# A nanobody on an EVE domain: reading an interface edit by edit

## The starting design and how it sits

The target is an EVE domain from Pseudomonadota, and the binder is a nanobody. Every structure and every binding effect below is computed; nothing has been measured. Residues are numbered sequentially along each chain, not by an antibody scheme.

Target sequence: MTRYWIAVACYEHVRIGREGGFMQVCHGKATPLKRLREGDIVAYYSPTERLGEKSPCQSFTSIGRVAGGEPYQVHMFDEFYPYRRDVVWFDAQVARLDHCWPD

Starting nanobody: QVQLQESGGGLVQPGGSLRLSCAASGSISSATFVGWYRQAPGKQREPVAISFLDIVTTYAEPVKGRFTISRDNAQNKVYLQMNSLKPEDTAVYYCWLFSPEDDGNSWGQGTQVTVSS

In silico complex, binder last:
């Protein structure tokens, strides 16, 4: 039985995850990622284009299937050590649209 | 892969309503997304209304409160009810769905909506 999830991230972070084959949620926390199972479907909703900026996106921006493995921690910058989960991102039209409505 | 065909477009005065229909050639029950996009002359195609599993629906800011997406899985149809139409809504409207099982998008050919006095 396929399970479905909605994850929230700004579009900039979604693009980074798509390039790298992974996802992050809730400011890099591990617990939400541990609830996912291989084969689950995750759709990203992006409220904004970039974190902390007034650049509305308000769109679904990616959809993918959770890959095998467990959440793993990485170092991105400074004191930021988010957890990630690998995802096979689909080549969906929603994922290929890089534009969002302007304000 | 299903084939999609839109209907219900036309010429309407500002403040009027139209109901767009999208007929699918096969089952849409496995579609994760169903939606409507539009493309005005000289602009990029943009999302208008997107429904994720009939659980979460998003609307473009200019159409919130005026447009409503729905689907009928038994008849394999998707609808867009458009109320309080404005000249800015003039565009070709496209039906869209995405199914992870087919790893693919399905698009209709579009239906013209023109809002003009």
């Amino acid at each position: 039985m396929t399970r479905y999830w909605i994850a929230v991230a700004c579009y900039e972070h979604v693009r980074i995850g798509r390039e790298g084959g992974f996802m992050q949620v809730c400011h890099g926390k591990a617990t939400p990622l541990k609830r996912l199972r291989e084969g689950d479907i995750v759709a990203y909703y992006s409220p904004t284009e970039r974190l902390g900026e007034k650049s509305p996106c308000q769109s679904f921006t990616s959809i993918g299937r959770v890959a095998g493995g467990e959440p793993y921690q990485v170092h991105m910058f400074d004191e930021f050590y988010p957890y990630r989960r690998d995802v096979v991102w689909f080549d969906a039209q929603v994922a290929r649209l890089d534009h969002c409505w302007p304000d | 892969q299903v084939q999609l065909q839109e209907s219900g477009g036309g010429l309407v005065q500002p403040g009027g309503s139209l109901r767009l229909s999208c007929a699918a050639s096969g089952s849409i029950s496995s579609a994760t997304f169903v939606g409507w996009y539009r493309q005005a002359p000289g602009k990029q195609r943009e999302p208008v209304a997107i429904s994720f599993l009939d659980i979460v629906t998003t609307y473009a800011e200019p159409v919130k409160g005026r447009f409503t997406i729905s689907r009928d899985n038994a008849q394999n149809k998707v609808y867009l009810q458009m109320n309080s139409l404005k000249p800015e809504d003039t565009a070709v409207y496209y039906c869209w769905l995405f199914s992870p099982e087919d790893d693919g998008n399905s698009w209709g050919q579009g239906t013209q909506v023109t809002v003009s006095s």

The nanobody sits on a largely nonpolar surface. From CDR2, F52 reaches the target's Y4, I6, A43 and F60; L53 touches Y4; V56 meets I6 and F60; and T58 lies against Y45 and F60. CDR1 adds T32 and F33 near the target's I63. In CDR3, F98 rests on the target's I63, F90 and A92, P100 on I41 and F90, and N105 hydrogen-bonds the backbone of Q93. Framework residues, including P47 and A60, touch the target's W101, and E46 hydrogen-bonds it.

Each variant below changes the parent sequence, meaning the best-ranked design up to that point. Try to answer each question before reading on.

## CDR1, CDR2 and CDR3 on the nonpolar patch

What happens if T32->S in CDR1 is combined with V56->I in CDR2?

Prediction: this variant ranks far lower, so the parent sequence stays as it was. In the parent, T32 touches the target's I63, and V56 touches I6 and F60. With both edits, the model finds no dependable placement for either new side chain. Serine is smaller and isoleucine larger than what they replace, but the pair cannot show which edit matters.

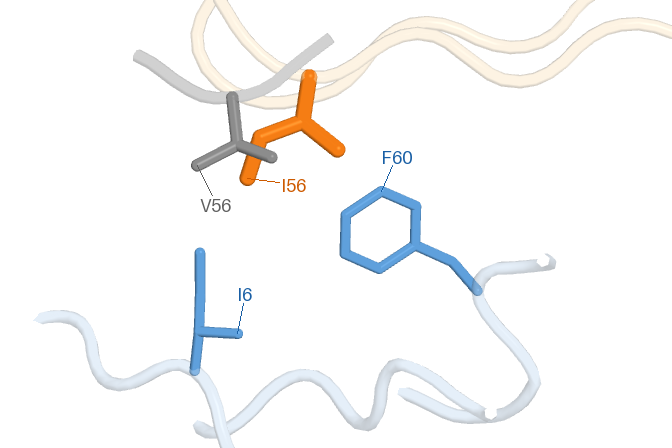
Close-up of V56->I, with the old side chain in gray, the new one in orange and the target's I6 and F60 in blue. The close-ups each come from a single predicted structure, whose polar contacts are dashed; the text follows the consensus of the predictions, so the two can differ.

F98 in CDR3 touches the target's I63, F90 and A92. Does F98->L serve as well?

Prediction: the edit is harmful, and the parent sequence is kept. Leucine is still nonpolar but has no aromatic ring, which may be what this spot misses. The modelled position of L98 is too uncertain to say which contacts survive.

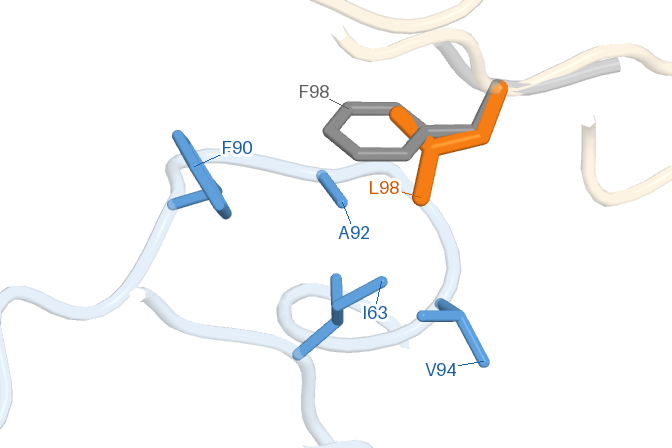
Close-up of F98->L, laid onto the earlier design's pose, with the target's I63, F90, A92 and V94.

How does the interface take F52->P in CDR2 together with N105->D in CDR3?

Prediction: binding is much weaker, and neither edit is kept. F52 spans the target's Y4, I6, A43 and F60, while N105 touches A92 and Q93 and hydrogen-bonds the backbone of Q93. Proline gives up an aromatic ring and aspartate brings a negative charge, so either could plausibly hurt. Neither residue is placed reliably, and the two effects cannot be separated.

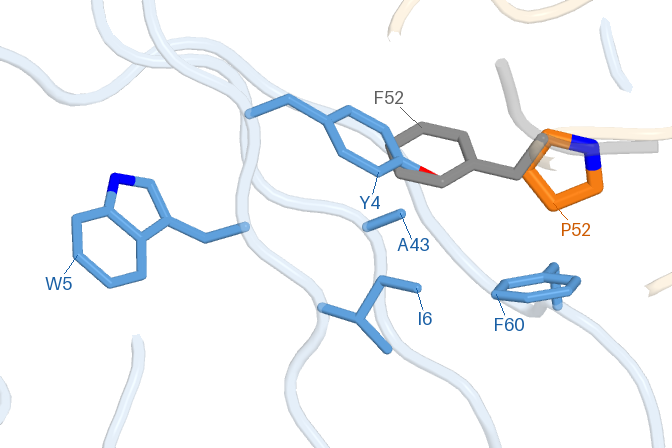
Close-up of F52->P, with the target's Y4, W5, I6, A43 and F60.

P100 in CDR3 lies on the target's I41 and F90. What does trimming it, P100->A, do?

Prediction: the edit is harmless, ranking about level with the parent sequence, which stays unchanged. A100 still touches the target's I41 and F90, and its backbone now hydrogen-bonds R65. Elsewhere, F33 gains V94, Y37 hydrogen-bonds the backbone of Q93, and D103 meets F90. Keeping the main nonpolar contacts probably explains the small effect.

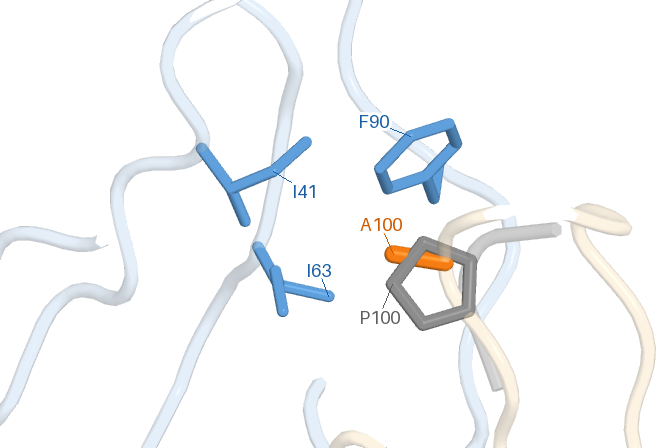
Close-up of P100->A, with the target's I41, I63 and F90.

## The middle of CDR2, and position 100

Three CDR2 edits come together: D54->E, V56->A and T58->I. Where does this variant land?

Prediction: it ranks higher, and all three edits enter the parent sequence. Residue 54 has no steady target contact before or after. A56 only grazes the target's I6 and F60, which V56 had touched more fully. I58 keeps Y45 and F60 and adds S59, while F33 gains V94 and I50 gains F60. Replacing threonine's hydroxyl with a nonpolar side chain suits these neighbors, though the trio cannot assign credit.

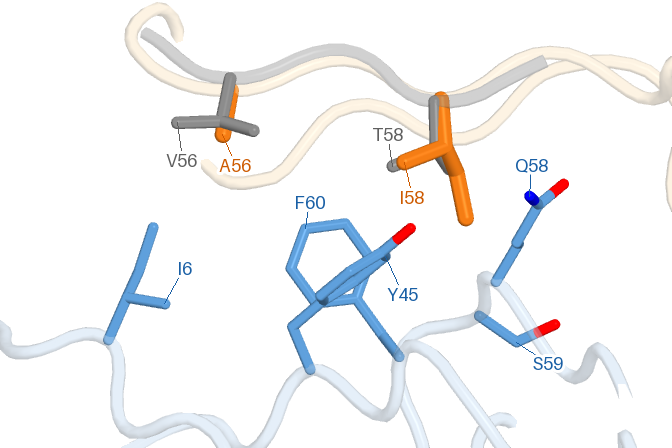
Close-up of T58->I and V56->A, with the target's I6, Y45, Q58, S59 and F60.

The target's I41 and F90 border position 100. Would a large aromatic, P100->Y, fit there?

Prediction: the effect is strongly negative, so P100 remains. Proline's contacts with the target's I41 and F90 are replaced by no settled arrangement for Y100. Tyrosine is much bulkier and may not be accommodated in this sequence, but the contacts cannot confirm it.

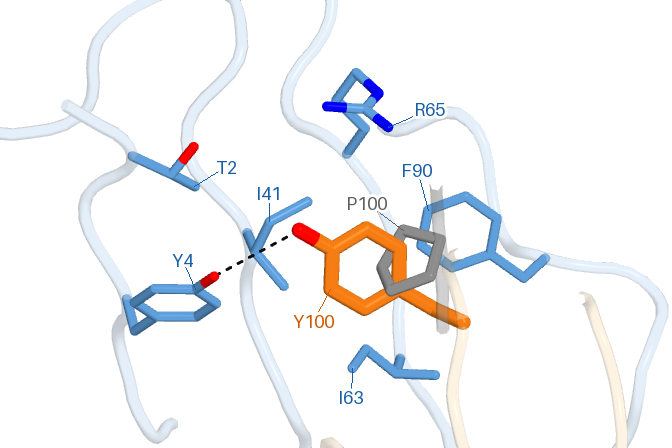
Close-up of P100->Y, with the target's T2, Y4, I41, I63, R65 and F90.

L53 in CDR2 touches the target's Y4. What does the slightly smaller V53 do?

Prediction: L53->V is helpful, and it joins the parent sequence. V53 still touches the target's Y4. Around it, F52 gains I41 and I55 gains Y4, while T32 loses Y4, I58 loses S59 and P100 loses I41. The smaller side chain may simply fit better beside Y4, since the contact changes run both ways.

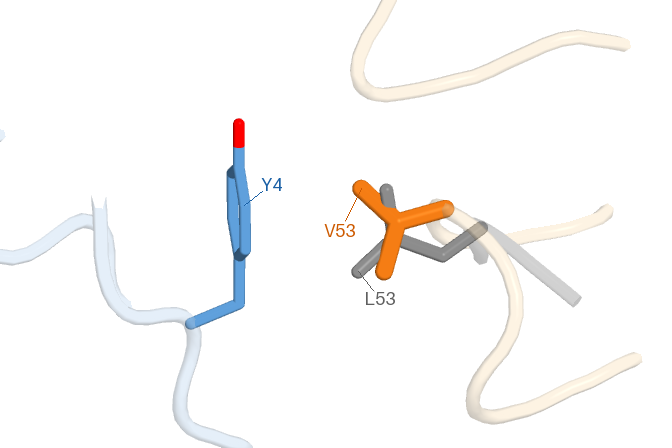
Close-up of L53->V, with the target's Y4.

At the same position, what does V53->P do?

Prediction: this variant ranks far lower and is set aside. Valine's contact with the target's Y4 gives way to a proline with no reliable position. Proline restricts the backbone, which a loop pressed against a target may tolerate poorly.

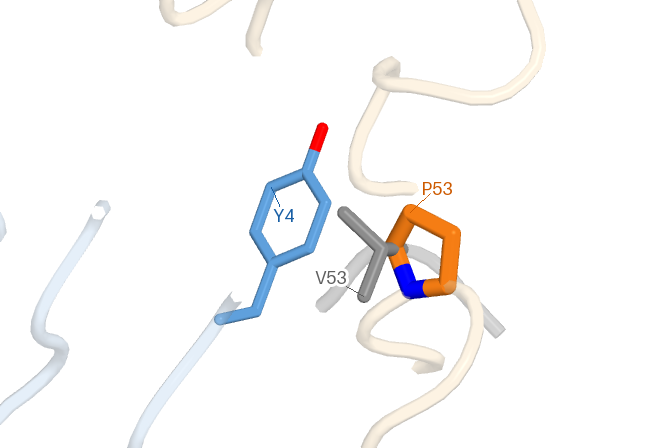
Close-up of V53->P, with the target's Y4.

I58 lies against the target's Y45 and F60. How much of that side chain is needed, judging by I58->A?

Prediction: the edit is expected to diminish binding, and I58 stays. A58 still touches the target's Y45 and F60, and E61 gains a hydrogen bond to Q58. Even so, alanine offers much less nonpolar surface than isoleucine, a likely reason for the drop.

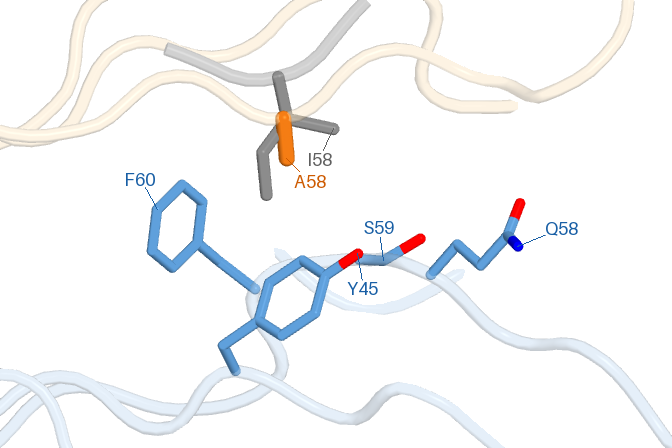
Close-up of I58->A, with the target's Y45, Q58, S59 and F60.

A56 only grazes the target's I6 and F60. Does filling the space with A56->I pay?

Prediction: it is very harmful, and A56 is retained. I56 does make fuller contact with the target's I6 and F60, but the whole pose shifts. T32 gains Y4, F52 gains W5 and F98 gains V94, whereas P47 loses R96, F52 loses I41 and I55 loses Y4. Those exchanges do not explain so large a fall.

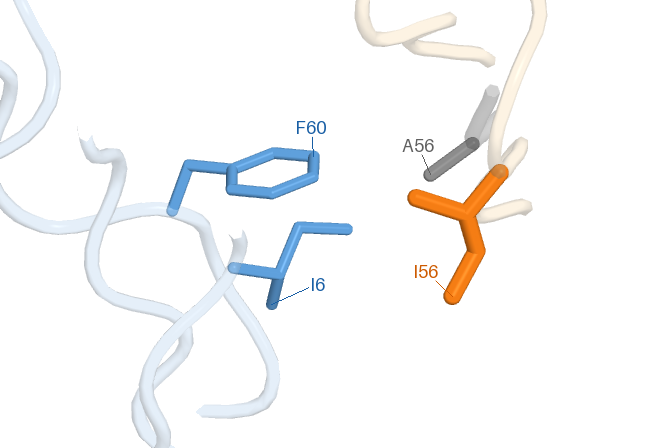
Close-up of A56->I, with the target's I6 and F60.

## Positions 56 and 100 together, and N105

Now A56->K in CDR2 is paired with P100->Y in CDR3. What is the result?

Prediction: the pair boosts binding, and both edits are carried forward. K56 reaches the target's I6, Y45 and F60, while Y100 touches I41 and F90. The pose shifts: F33 trades V94 for L97, P47 trades R96 for W101, I50 gains W101, and F52 loses I41. Lysine's long chain can lie along nonpolar residues while its charge stays near water, a plausible advantage here. P100->Y alone was predicted to be very harmful in an earlier parent sequence, so its effect seems to depend on its surroundings.

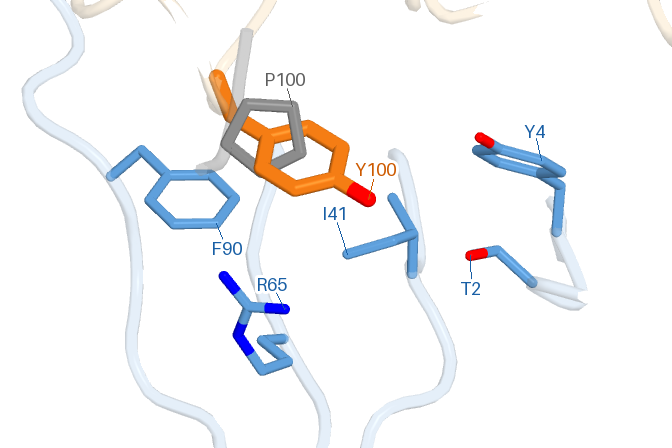
Close-up of P100->Y, with the target's T2, Y4, I41, R65 and F90.

With tyrosine now at position 100, how does Y100->K compare?

Prediction: the effect is strongly negative, and Y100 stays. K100 keeps the target's I41 and F90 and adds T2, but the pose shifts, and F33 loses L97 while P47 and I50 both lose W101. Swapping an aromatic ring for a charged, flexible chain probably suits the nonpolar I41 and F90 less well.

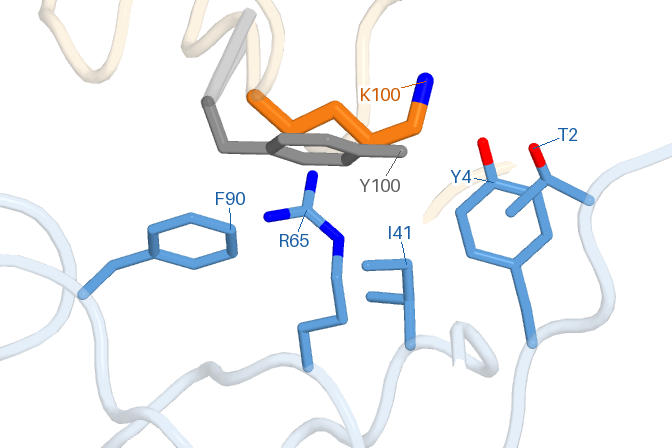
Close-up of Y100->K, with the target's T2, Y4, I41, R65 and F90.

What if K56->I is made together with N105->G?

Prediction: binding is far weaker, and the parent sequence is unchanged. I56 keeps the target's I6 but loses Y45 and F60. G105 has no side chain with which to hydrogen-bond the backbone of V94, as N105 does. I58 also loses S59. Both edits remove contacts, so the blame cannot be divided.

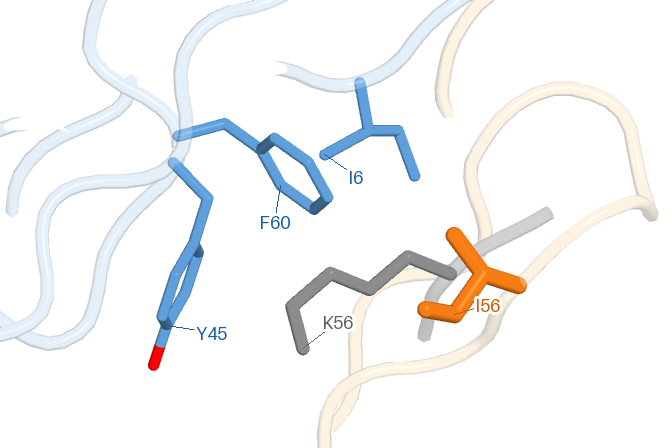
Close-up of K56->I, with the target's I6, Y45 and F60.

## CDR2 at the target's Y4, and the aromatics of CDR3

V53 touches the target's Y4. Would an aromatic partner, V53->F, do better?

Prediction: it ranks far lower, and V53 is kept. F53 still touches the target's Y4, so the listed contacts do not account for the loss. Its extra bulk may be the problem.

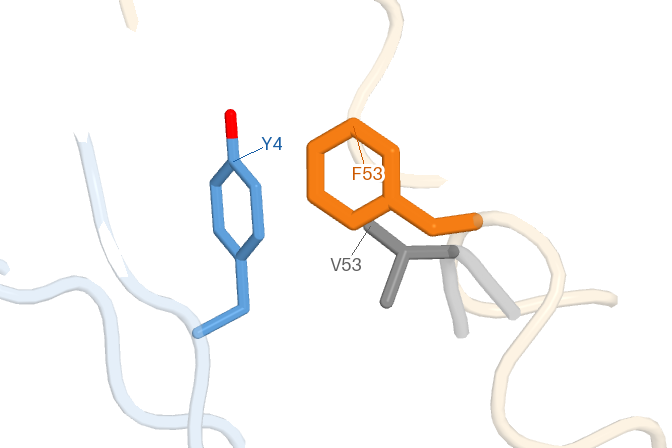
Close-up of V53->F, with the target's Y4.

Y100->F removes a single hydroxyl from CDR3. Does it matter?

Prediction: the effect is positive, and F100 enters the parent sequence. Y100 touches the target's I41 and F90; F100 keeps both and adds I63, G64 and R65. Y37 also gains a hydrogen bond to R96, and F52 regains I41. Losing a polar group probably suits this mostly nonpolar pocket.

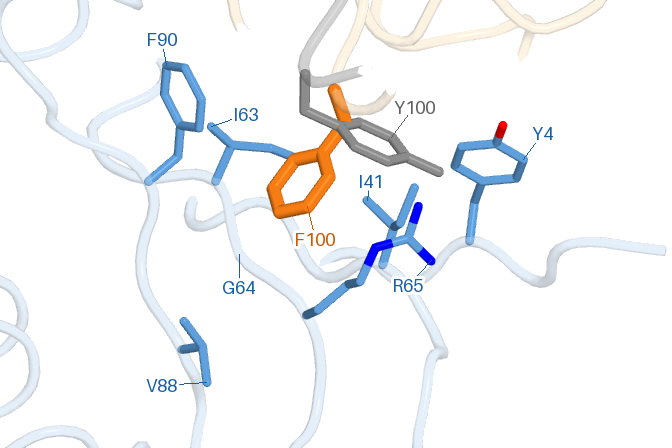
Close-up of Y100->F, with the target's Y4, I41, I63, G64, R65, V88 and F90.

S30->I in CDR1 joins I55->Y and K56->W in CDR2. How does this bulkier trio fare?

Prediction: it is very harmful, and none of the edits is kept. In the parent, S30 only brushes the target's Y4, I55 touches Y4 and I6, and K56 covers I6, Y45 and F60. None of the replacements is placed with any certainty. Added bulk could be to blame, but the three edits cannot be told apart.

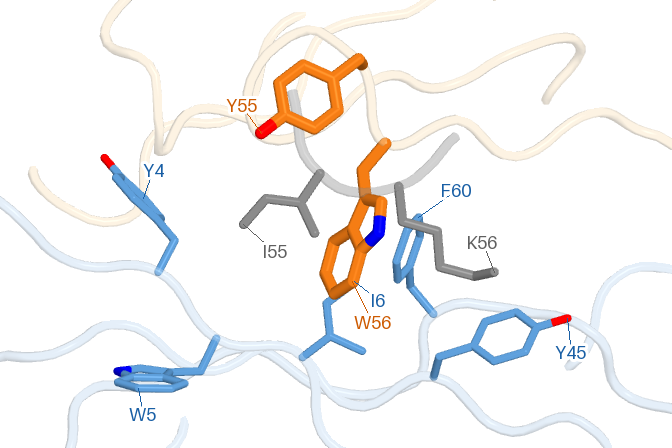
Close-up of K56->W and I55->Y, laid onto the earlier design's pose, with the target's Y4, W5, I6, Y45 and F60.

F98 now touches the target's I63, F90 and A95. Can F98->W use a larger ring there?

Prediction: binding is weaker, and F98 remains. W98 reaches the same three target residues, so the contacts do not explain the decline. Tryptophan's greater size may cost something in a spot that phenylalanine already fills.

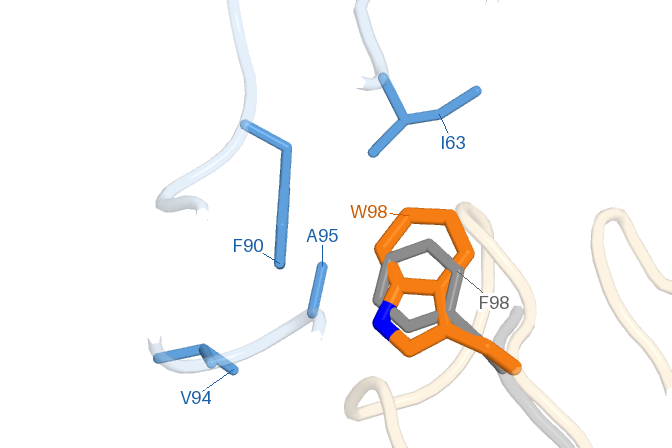
Close-up of F98->W, with the target's I63, F90, V94 and A95.

Finally, V53->L and K56->I are made together in CDR2. What follows?

Prediction: this variant ranks far lower, leaving the parent sequence as it stands. V53 touches the target's Y4, and K56 covers I6, Y45 and F60; neither replacement finds a trustworthy position. The pair trades a compact side chain for a larger one and a charged chain for a nonpolar one, without revealing which counts more.

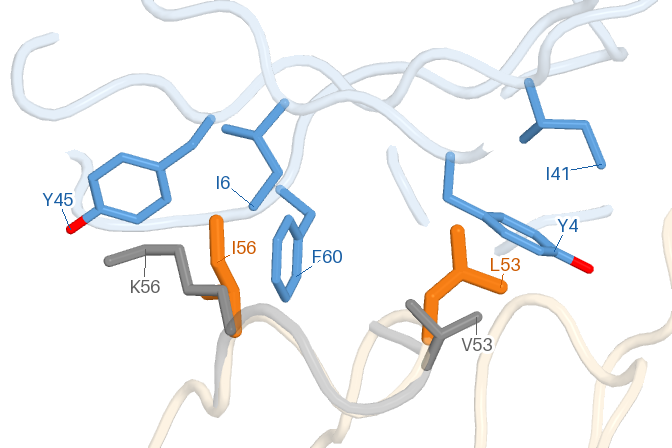
Close-up of K56->I and V53->L, laid onto the earlier design's pose, with the target's Y4, I6, I41, Y45 and F60.

## The final design

The best design is the parent sequence that took in Y100->F. Relative to the start, it carries L53->V, D54->E, V56->K, T58->I and P100->F, and it ranks far higher.

Final nanobody: QVQLQESGGGLVQPGGSLRLSCAASGSISSATFVGWYRQAPGKQREPVAISFVEIKTIYAEPVKGRFTISRDNAQNKVYLQMNSLKPEDTAVYYCWLFSFEDDGNSWGQGTQVTVSS

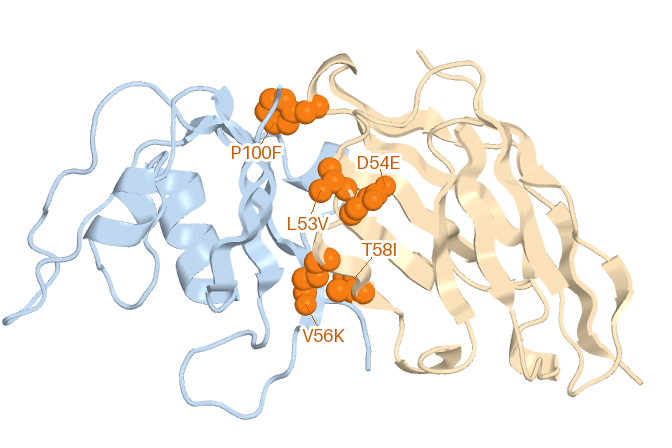
The whole final complex, with the target in pale blue, the binder in pale orange and the side chains that differ from the start as orange spheres.

## What this target wants from a binder

The predictions favor a nonpolar binder surface with a few well-placed polar groups. At its center, F52 spans the target's Y4, W5, I6, I41, A43, F60 and I63. An aromatic looks right there, though its only replacement, proline, came with a second edit.

Position 53, beside the target's Y4, favors compact valine: leucine ranked lower, and phenylalanine and proline far lower. Position 58 favors isoleucine against the target's Y45 and F60, since alanine weakened predicted binding. Position 56 is less intuitive. Lysine is in the best design, but it arrived with Y100. Isoleucine was very harmful alone in place of alanine, and it also appeared in other variants that ranked far lower.

In CDR3, position 98 favors phenylalanine over both leucine and tryptophan. Position 100 favors phenylalanine against the target's I41, I63 and F90, while lysine is a poor choice. Its neighbors matter, because tyrosine there had opposite predicted effects in different parent sequences.

Polar contacts worth keeping include N105 to the backbone of the target's V94, E101 in a salt bridge with R65, and K64 to Q58. N105 was changed only alongside other edits, and the other two were never tested. E61 sits near the target's D103, a pairing of like charges that might be improved.

What to avoid, on these predictions, is proline at position 53, extra bulk at positions 53 and 98, and the assumption that more contact always means stronger binding.